Engineer: What holds this 75-residue minibinder against its target, a Clostridium protein of the Mov34/MPN/PAD-1 family?

Target: MSLTISNLGYKIKIKDEVIEILKAYRQIKKNNWEAGGMLIGYETISGNIIIEYATKPFKKDKRSRFSFDRLDKKHNKILRSIWKTQGNIHSYIGEWHTHPESYPNYSNQDKNNWIQIRDKMNKEKFVHIIVGNKSISLWEYNSNDKKIFKMGEVKYVEQNS

Starting binder: MDKSRGRFDPERMTDEELRDELETDIEFLIELLKDIAEDDEEEFEDFPSYDEVGITRLQQRIQELINELKKRASQ

Analyst: The structures and the effect of every swap come from computer prediction, with nothing measured. On the binder's first helix, Glu21 and Asp25 pair with target Lys62, and Phe28 rests on target Lys62 and Leu71. In the following loop, Phe47 lies against target Leu79, Arg80 and Trp83. The second helix presents Arg57 and Arg61 to target Asp69.

Engineer: With that binder as the baseline, tell me if aspartate in place of Ile55 compromises binding.

Analyst: Yes, predicted binding is badly compromised. Ile55, on the second helix, only grazes target Leu71, and the variant finds no reliable position. So light a contact hardly explains that; perhaps a charge disrupts hydrophobic packing nearby.

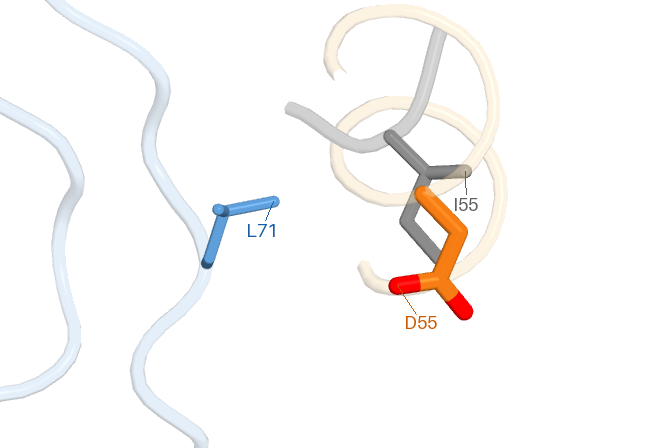
Aspartate in place of Ile55 near target Leu71, with the old side chain gray, the new one orange and target residues blue. In every panel, a dashed line is a polar contact in that particular model; only those that persist from model to model count as bonds in the text.

Engineer: Is glutamine in place of Arg57 harmful or helpful?

Analyst: Helpful, by prediction, and it becomes the baseline. Arginine forms salt bridges with target Asp69 and Asp110. Glutamine gives these up, along with a hydrogen bond to target Asn113, but still rests on that residue and bonds to the target's Phe68 backbone. A smaller, neutral side chain may fit more easily.

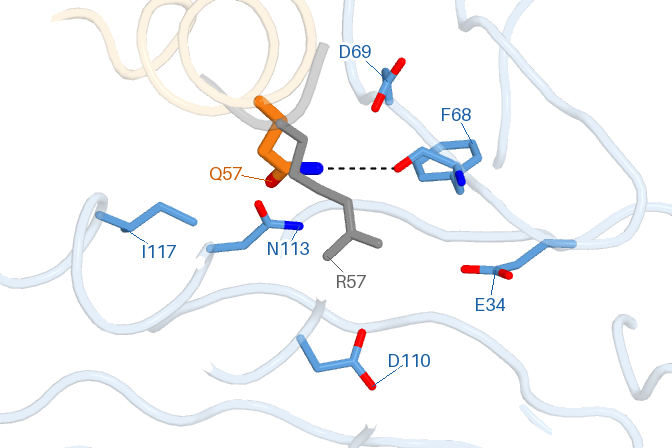
Glutamine in place of Arg57, with target Phe68, Asp69, Asp110 and Asn113.

Engineer: With proline in place of Phe44, would the binder lose grip?

Analyst: No, its modelled grip stays about the same. Proline settles against target Arg80, which this loop phenylalanine only brushes, while binder Glu43 loses its backbone hydrogen bond there. The baseline stays.

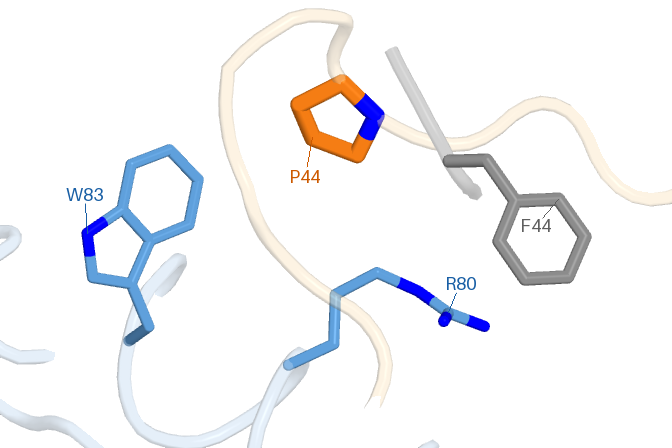
Proline in place of Phe44 by target Arg80 and Trp83, with the old binder overlaid on the new pose.

Engineer: Tell me if binding suffers with proline in place of Gly6, glutamine of Glu21, serine of Glu43 and methionine of Ile55.

Analyst: No, predicted binding is intact, with no reason to change baseline. Gln21 drops the salt bridge to target Lys62 and Ser43 leaves target Arg80, which binder Glu42 and Phe44 now engage, perhaps compensating. Pro6 and Met55 keep their predecessors' faint contacts, and methionine preserves the hydrophobic character at 55.

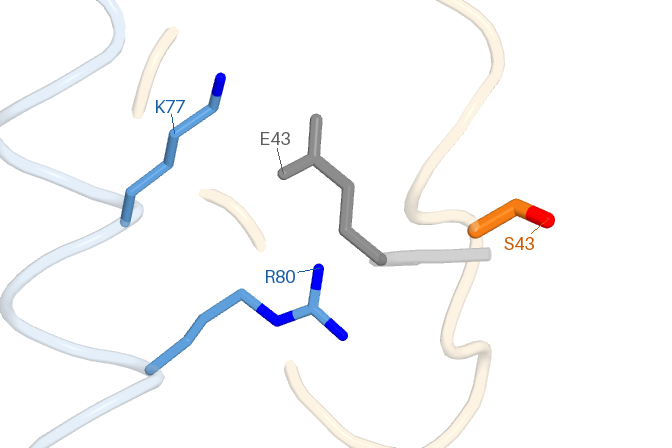
Serine in place of Glu43, with target Lys77 and Arg80.

Engineer: Is it harmful or helpful to put glutamine in place of Leu32, alanine of Phe47, threonine of Pro48 and valine of Arg61?

Analyst: Very harmful in the prediction, which yields no convincing complex. Leu32 and Pro48 touch the target lightly, but the round also removes Phe47's ring from target Leu79 and Trp83, and Arg61's charge from target Asp69. No single swap can be blamed.

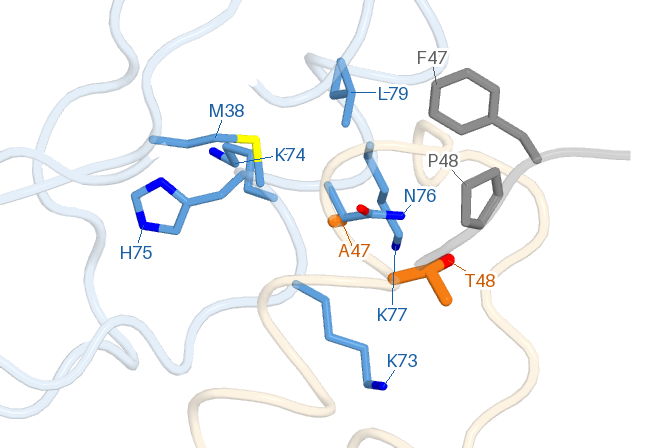
Alanine in place of Phe47 and threonine in place of Pro48, overlaid on the earlier pose near target Asn76 and Leu79.

Engineer: Would aspartate in place of Phe47, alone, loosen the grip?

Analyst: Yes, the expected grip loosens drastically, leaving no dependable pose. Target Leu79, Trp83 and the stem of Arg80 offer a greasy surface that probably suits a ring far better than a small, water-loving carboxylate.

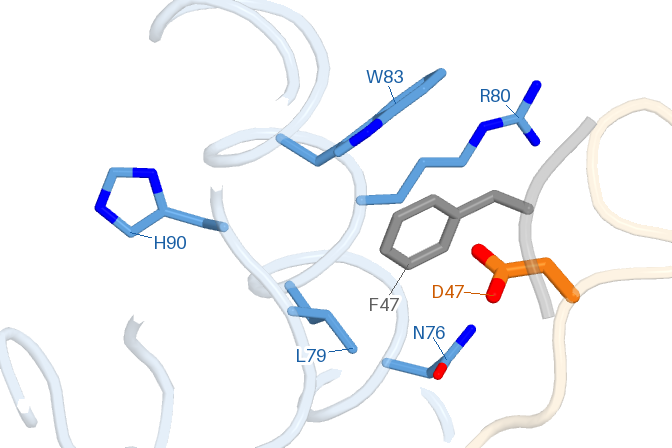
Aspartate in place of Phe47, overlaid on the earlier pose by target Leu79, Arg80 and Trp83.

Engineer: Tell me if glutamate in place of Asp46 compromises binding.

Analyst: No, computed binding is essentially unchanged. Aspartate has no lasting contact from this loop, whereas the longer glutamate reaches target Trp83. Binder Glu43 loses its backbone bond to target Arg80, and the swap isn't kept.

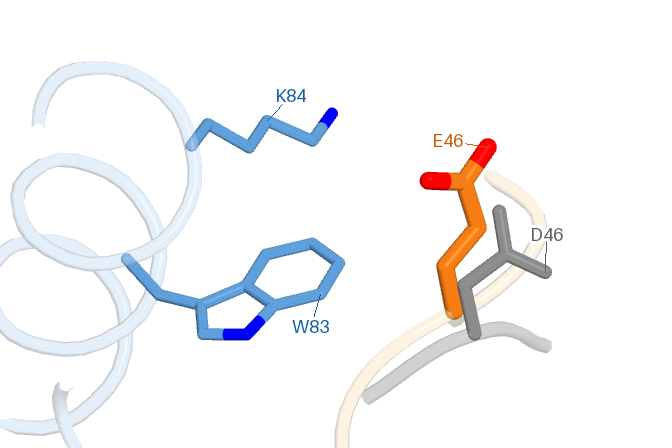
Glutamate in place of Asp46, with target Trp83 and Lys84.

Engineer: Is aspartate in place of Glu43 harmful or helpful?

Analyst: Neither, the prediction suggests, so the baseline stands. The shorter side chain stops leaning on target Arg80, but the backbone hydrogen bond, which needs no particular side chain, survives. Elsewhere, binder Arg7 loses its salt bridge to target Glu34.

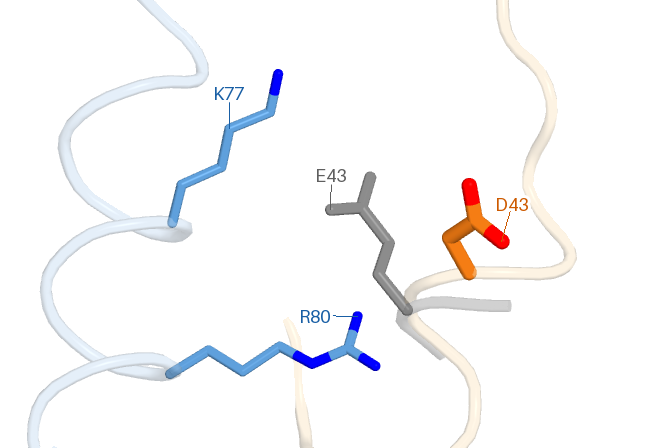
Aspartate in place of Glu43, with target Lys77 and Arg80.

Engineer: Would phenylalanine in place of Arg61 cost the binder its grip?

Analyst: Yes, the modelled grip weakens greatly, with no trustworthy placement. Arginine pairs with target Asp69 despite the like charge of target Lys62 nearby. A ring removes that repulsion but also the salt bridge, and presumably suits this polar spot poorly.

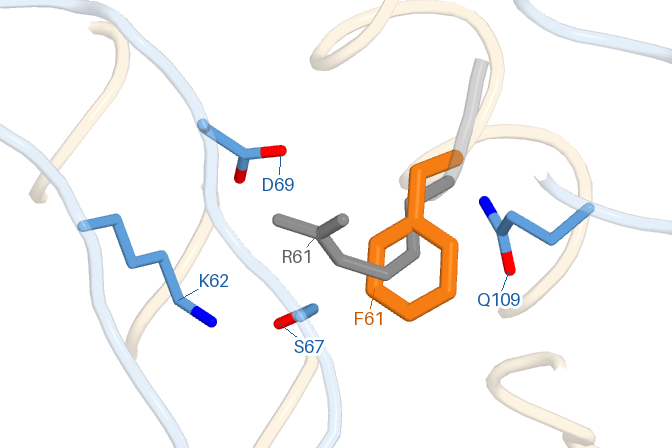
Phenylalanine in place of Arg61, overlaid on the earlier pose by target Lys62, Ser67 and Asp69.

Engineer: Tell me if phenylalanine in place of Leu32 compromises binding.

Analyst: It doesn't; it strengthens predicted binding and joins Gln57 in the baseline. Leucine, on the first helix, scarcely reaches target Leu71, while the larger ring lies against it, plausibly filling a hydrophobic gap. Other contacts rearrange too, including a new hydrogen bond from binder Gln59 to target Lys120.

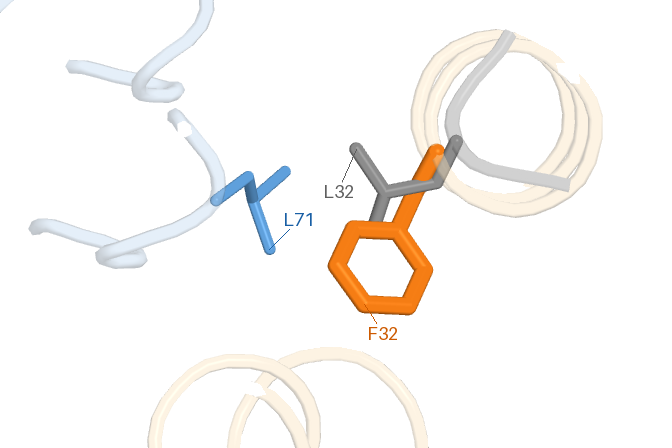
Phenylalanine in place of Leu32, with target Leu71.

Engineer: Is aspartate in place of Gln60 harmful or helpful?

Analyst: Neither, as modelled. Glutamine skims target Asn112, Asn113 and Gln116 from the second helix. Aspartate hydrogen-bonds to that Gln116, but an exposed bond competes with water and may add little. It isn't carried forward.

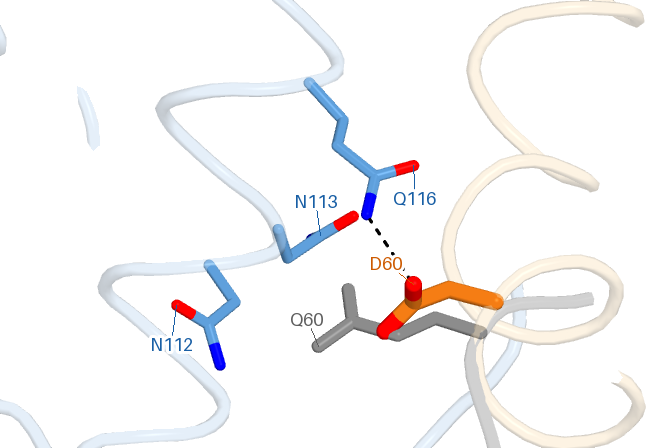
Aspartate in place of Gln60, with target Asn112, Asn113 and Gln116.

Engineer: Would the grip slip with leucine in place of both Arg7 and Glu42, aspartate of Glu43 and isoleucine of Gln59?

Analyst: Yes, the predicted grip slips badly, and no pose is credible. Isoleucine cannot make Gln59's hydrogen bond to target Lys120, while the other three positions only graze target Phe66 or Arg80. Making three polar positions greasy may be costly, but the contacts don't settle it.

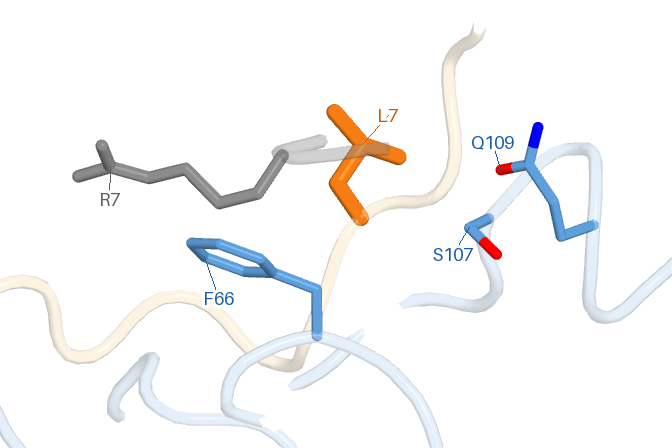
Leucine in place of Arg7, overlaid on the earlier pose near target Phe66 and Gln109.

Engineer: Tell me if binding suffers with tryptophan in place of Arg5, glutamate of both Phe28 and Phe44, and leucine of Phe47.

Analyst: Yes, computed binding suffers severely, with no reliable docking. Arg5 rests on target Pro100, and the three rings cover target Leu71, Arg80 and Trp83, respectively. Losing so much aromatic packing is a likely cause, though the swaps can't be separated.

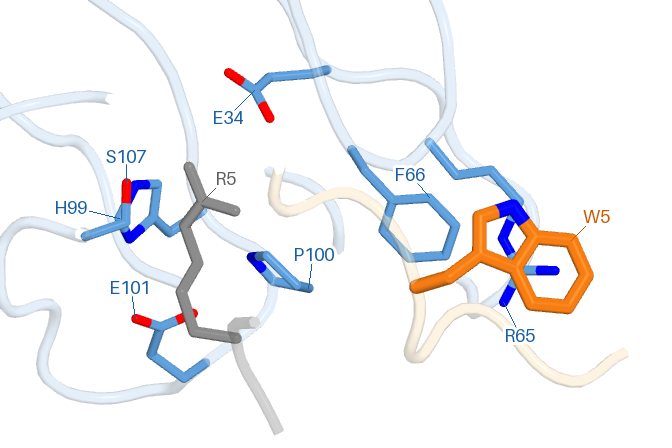
Tryptophan in place of Arg5, overlaid on the earlier pose near target Phe66 and Pro100.

Engineer: Is leucine in place of Phe28, with serine of Asp39, aspartate of Glu41 and arginine of Asp51, harmful or helpful?

Analyst: Very harmful, by prediction. The binder docks differently, with residue 28 leaving target Lys62 and Leu71 for Arg80 and Ser81. Ser39 loses the salt bridge to target Lys73, and positions 41 and 51 lose their faint contacts. Both the missing ring and reduced negative charge beside target lysines could contribute.

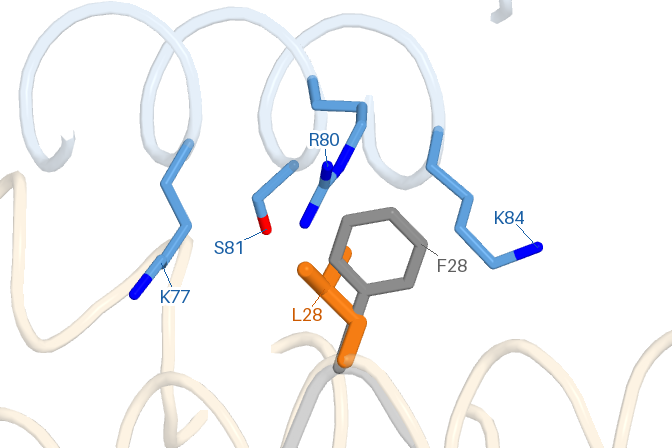
Leucine in place of Phe28 by target Arg80 and Ser81, with the old binder overlaid on the new pose.

Engineer: Would it lose grip with histidine in place of Arg7, arginine of Glu27, proline of Phe44 and methionine of Ser49?

Analyst: No, its expected grip tightens, and all four enter the baseline. Where Arg7 only brushes target Phe66, histidine nestles against it and hydrogen-bonds to its backbone and to target Glu34 and His99. Arg27 and Met49 make no lasting contact, and Pro44 just grazes target Arg80. The pose shifts, bringing binder Met13 and Glu17 onto target Phe66 while binder Asp39 and Tyr50 lose polar contacts. His7 is a tempting explanation, but isn't tested alone.

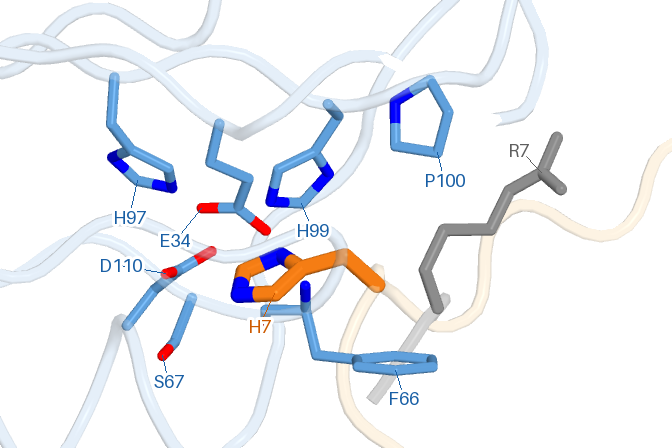
Histidine in place of Arg7 by target Glu34, Phe66 and His99, with the old binder overlaid on the new pose.

Engineer: Tell me if serine in place of Gly54 compromises binding.

Analyst: No, predicted binding holds level, so glycine stays. It sits on the second helix, just touching target Leu71. Serine adds a hydrogen bond to the target's Arg70 backbone, so there seems to be room for it, but no benefit.

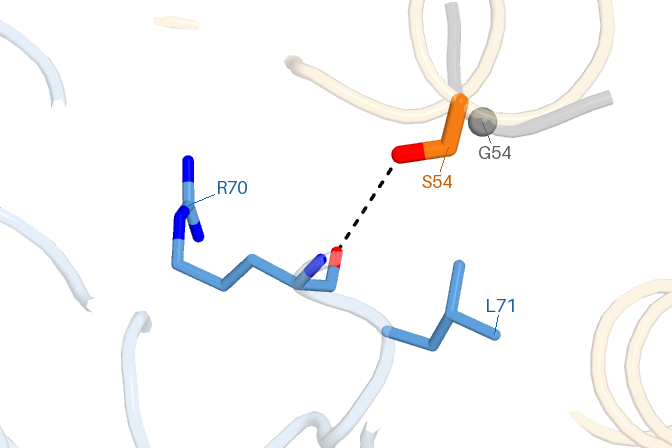
Serine in place of Gly54, with target Arg70 and Leu71.

Engineer: Is lysine in place of Arg61 harmful or helpful?

Analyst: Harmful in the prediction, and not kept. Lysine retains the salt bridge to target Asp69 but loses arginine's hydrogen bond to target Ser67, and a few distant contacts disappear. Charge alone seems insufficient; arginine's broad tip can serve both partners.

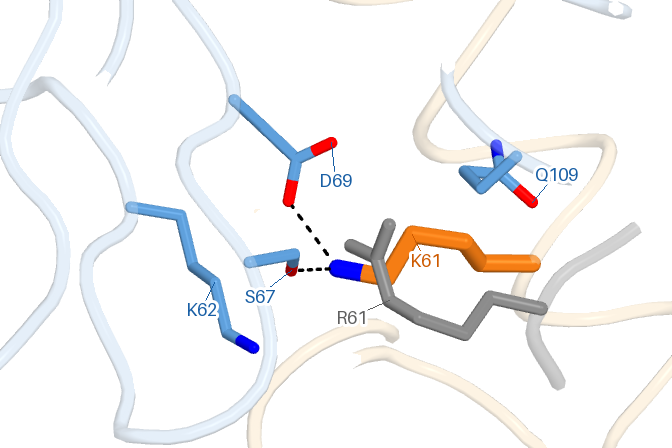
Lysine in place of Arg61, with target Ser67, Asp69 and Gln109.

Engineer: With asparagine in place of Gln57, would the grip loosen?

Analyst: No, the modelled grip is much the same, and glutamine stays. Both rest on target Asn113, and asparagine adds a hydrogen bond to it, while binder Glu41 loses its salt bridge to target Arg80. Either neutral amide seems acceptable.

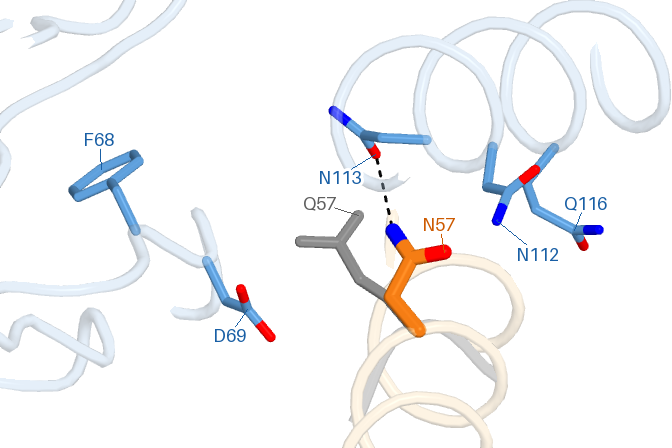
Asparagine in place of Gln57, with target Asp69 and Asn113.

Engineer: Tell me if binding suffers with histidine in place of Phe8, valine of both Glu17 and Phe28, and glutamate of Pro44.

Analyst: Yes, predicted binding falls sharply, leaving no convincing pose. Phe8 rests on target Gln109, Glu17 pairs with target Arg65, and Phe28 spans target Lys60 to Lys62 plus Leu71; Pro44 hardly touches. Valine offers neither Glu17's charge nor Phe28's breadth, but the blame can't be apportioned.

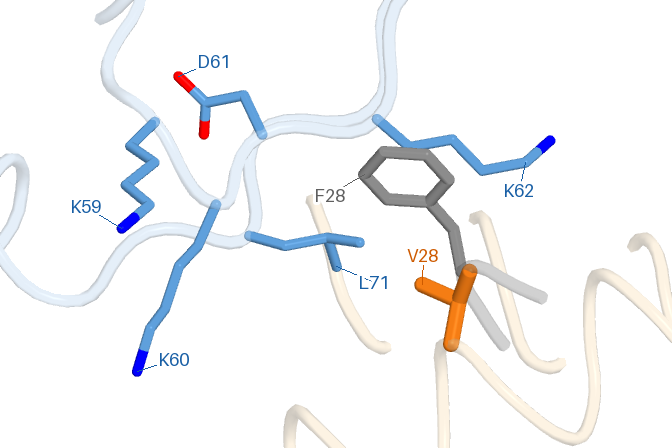
Valine in place of Phe28, with target Lys60, Asp61, Lys62 and Leu71.

Engineer: Which design comes out best?

Analyst: The baseline carrying His7, Arg27, Phe32, Pro44, Met49 and Gln57. Its predicted binding is far better than the start's, with a confidently modelled interface.

Final binder: MDKSRGHFDPERMTDEELRDELETDIRFLIEFLKDIAEDDEEEPEDFPMYDEVGITQLQQRIQELINELKKRASQ

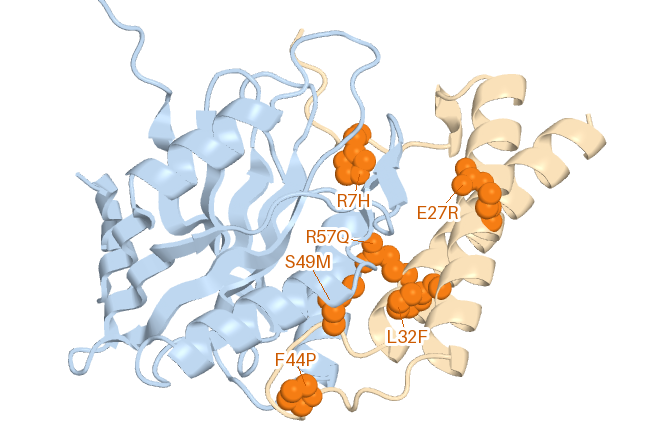
The final complex, with the target pale blue, the binder pale orange and side chains that differ from the start as orange spheres.

Engineer: So what does this target want from a binder?

Analyst: The predictions favor aromatic rings at binder position 32, against target Leu71, and at 47, against target Leu79 and Arg80. They favor arginine at 61, for target Asp69 and Ser67, a neutral amide at 57 and a hydrophobic residue at 55. Phe28 looks important and His7 promising, though both rest on combined swaps. Binder acids meet the target's Lys60, Lys62, Arg65 and Lys73, while loop positions 43, 44 and 46 tolerate some change. The predictions argue against aspartate at 47 or 55, against phenylalanine or even lysine at 61, and against assuming that an extra hydrogen bond or salt bridge means tighter binding.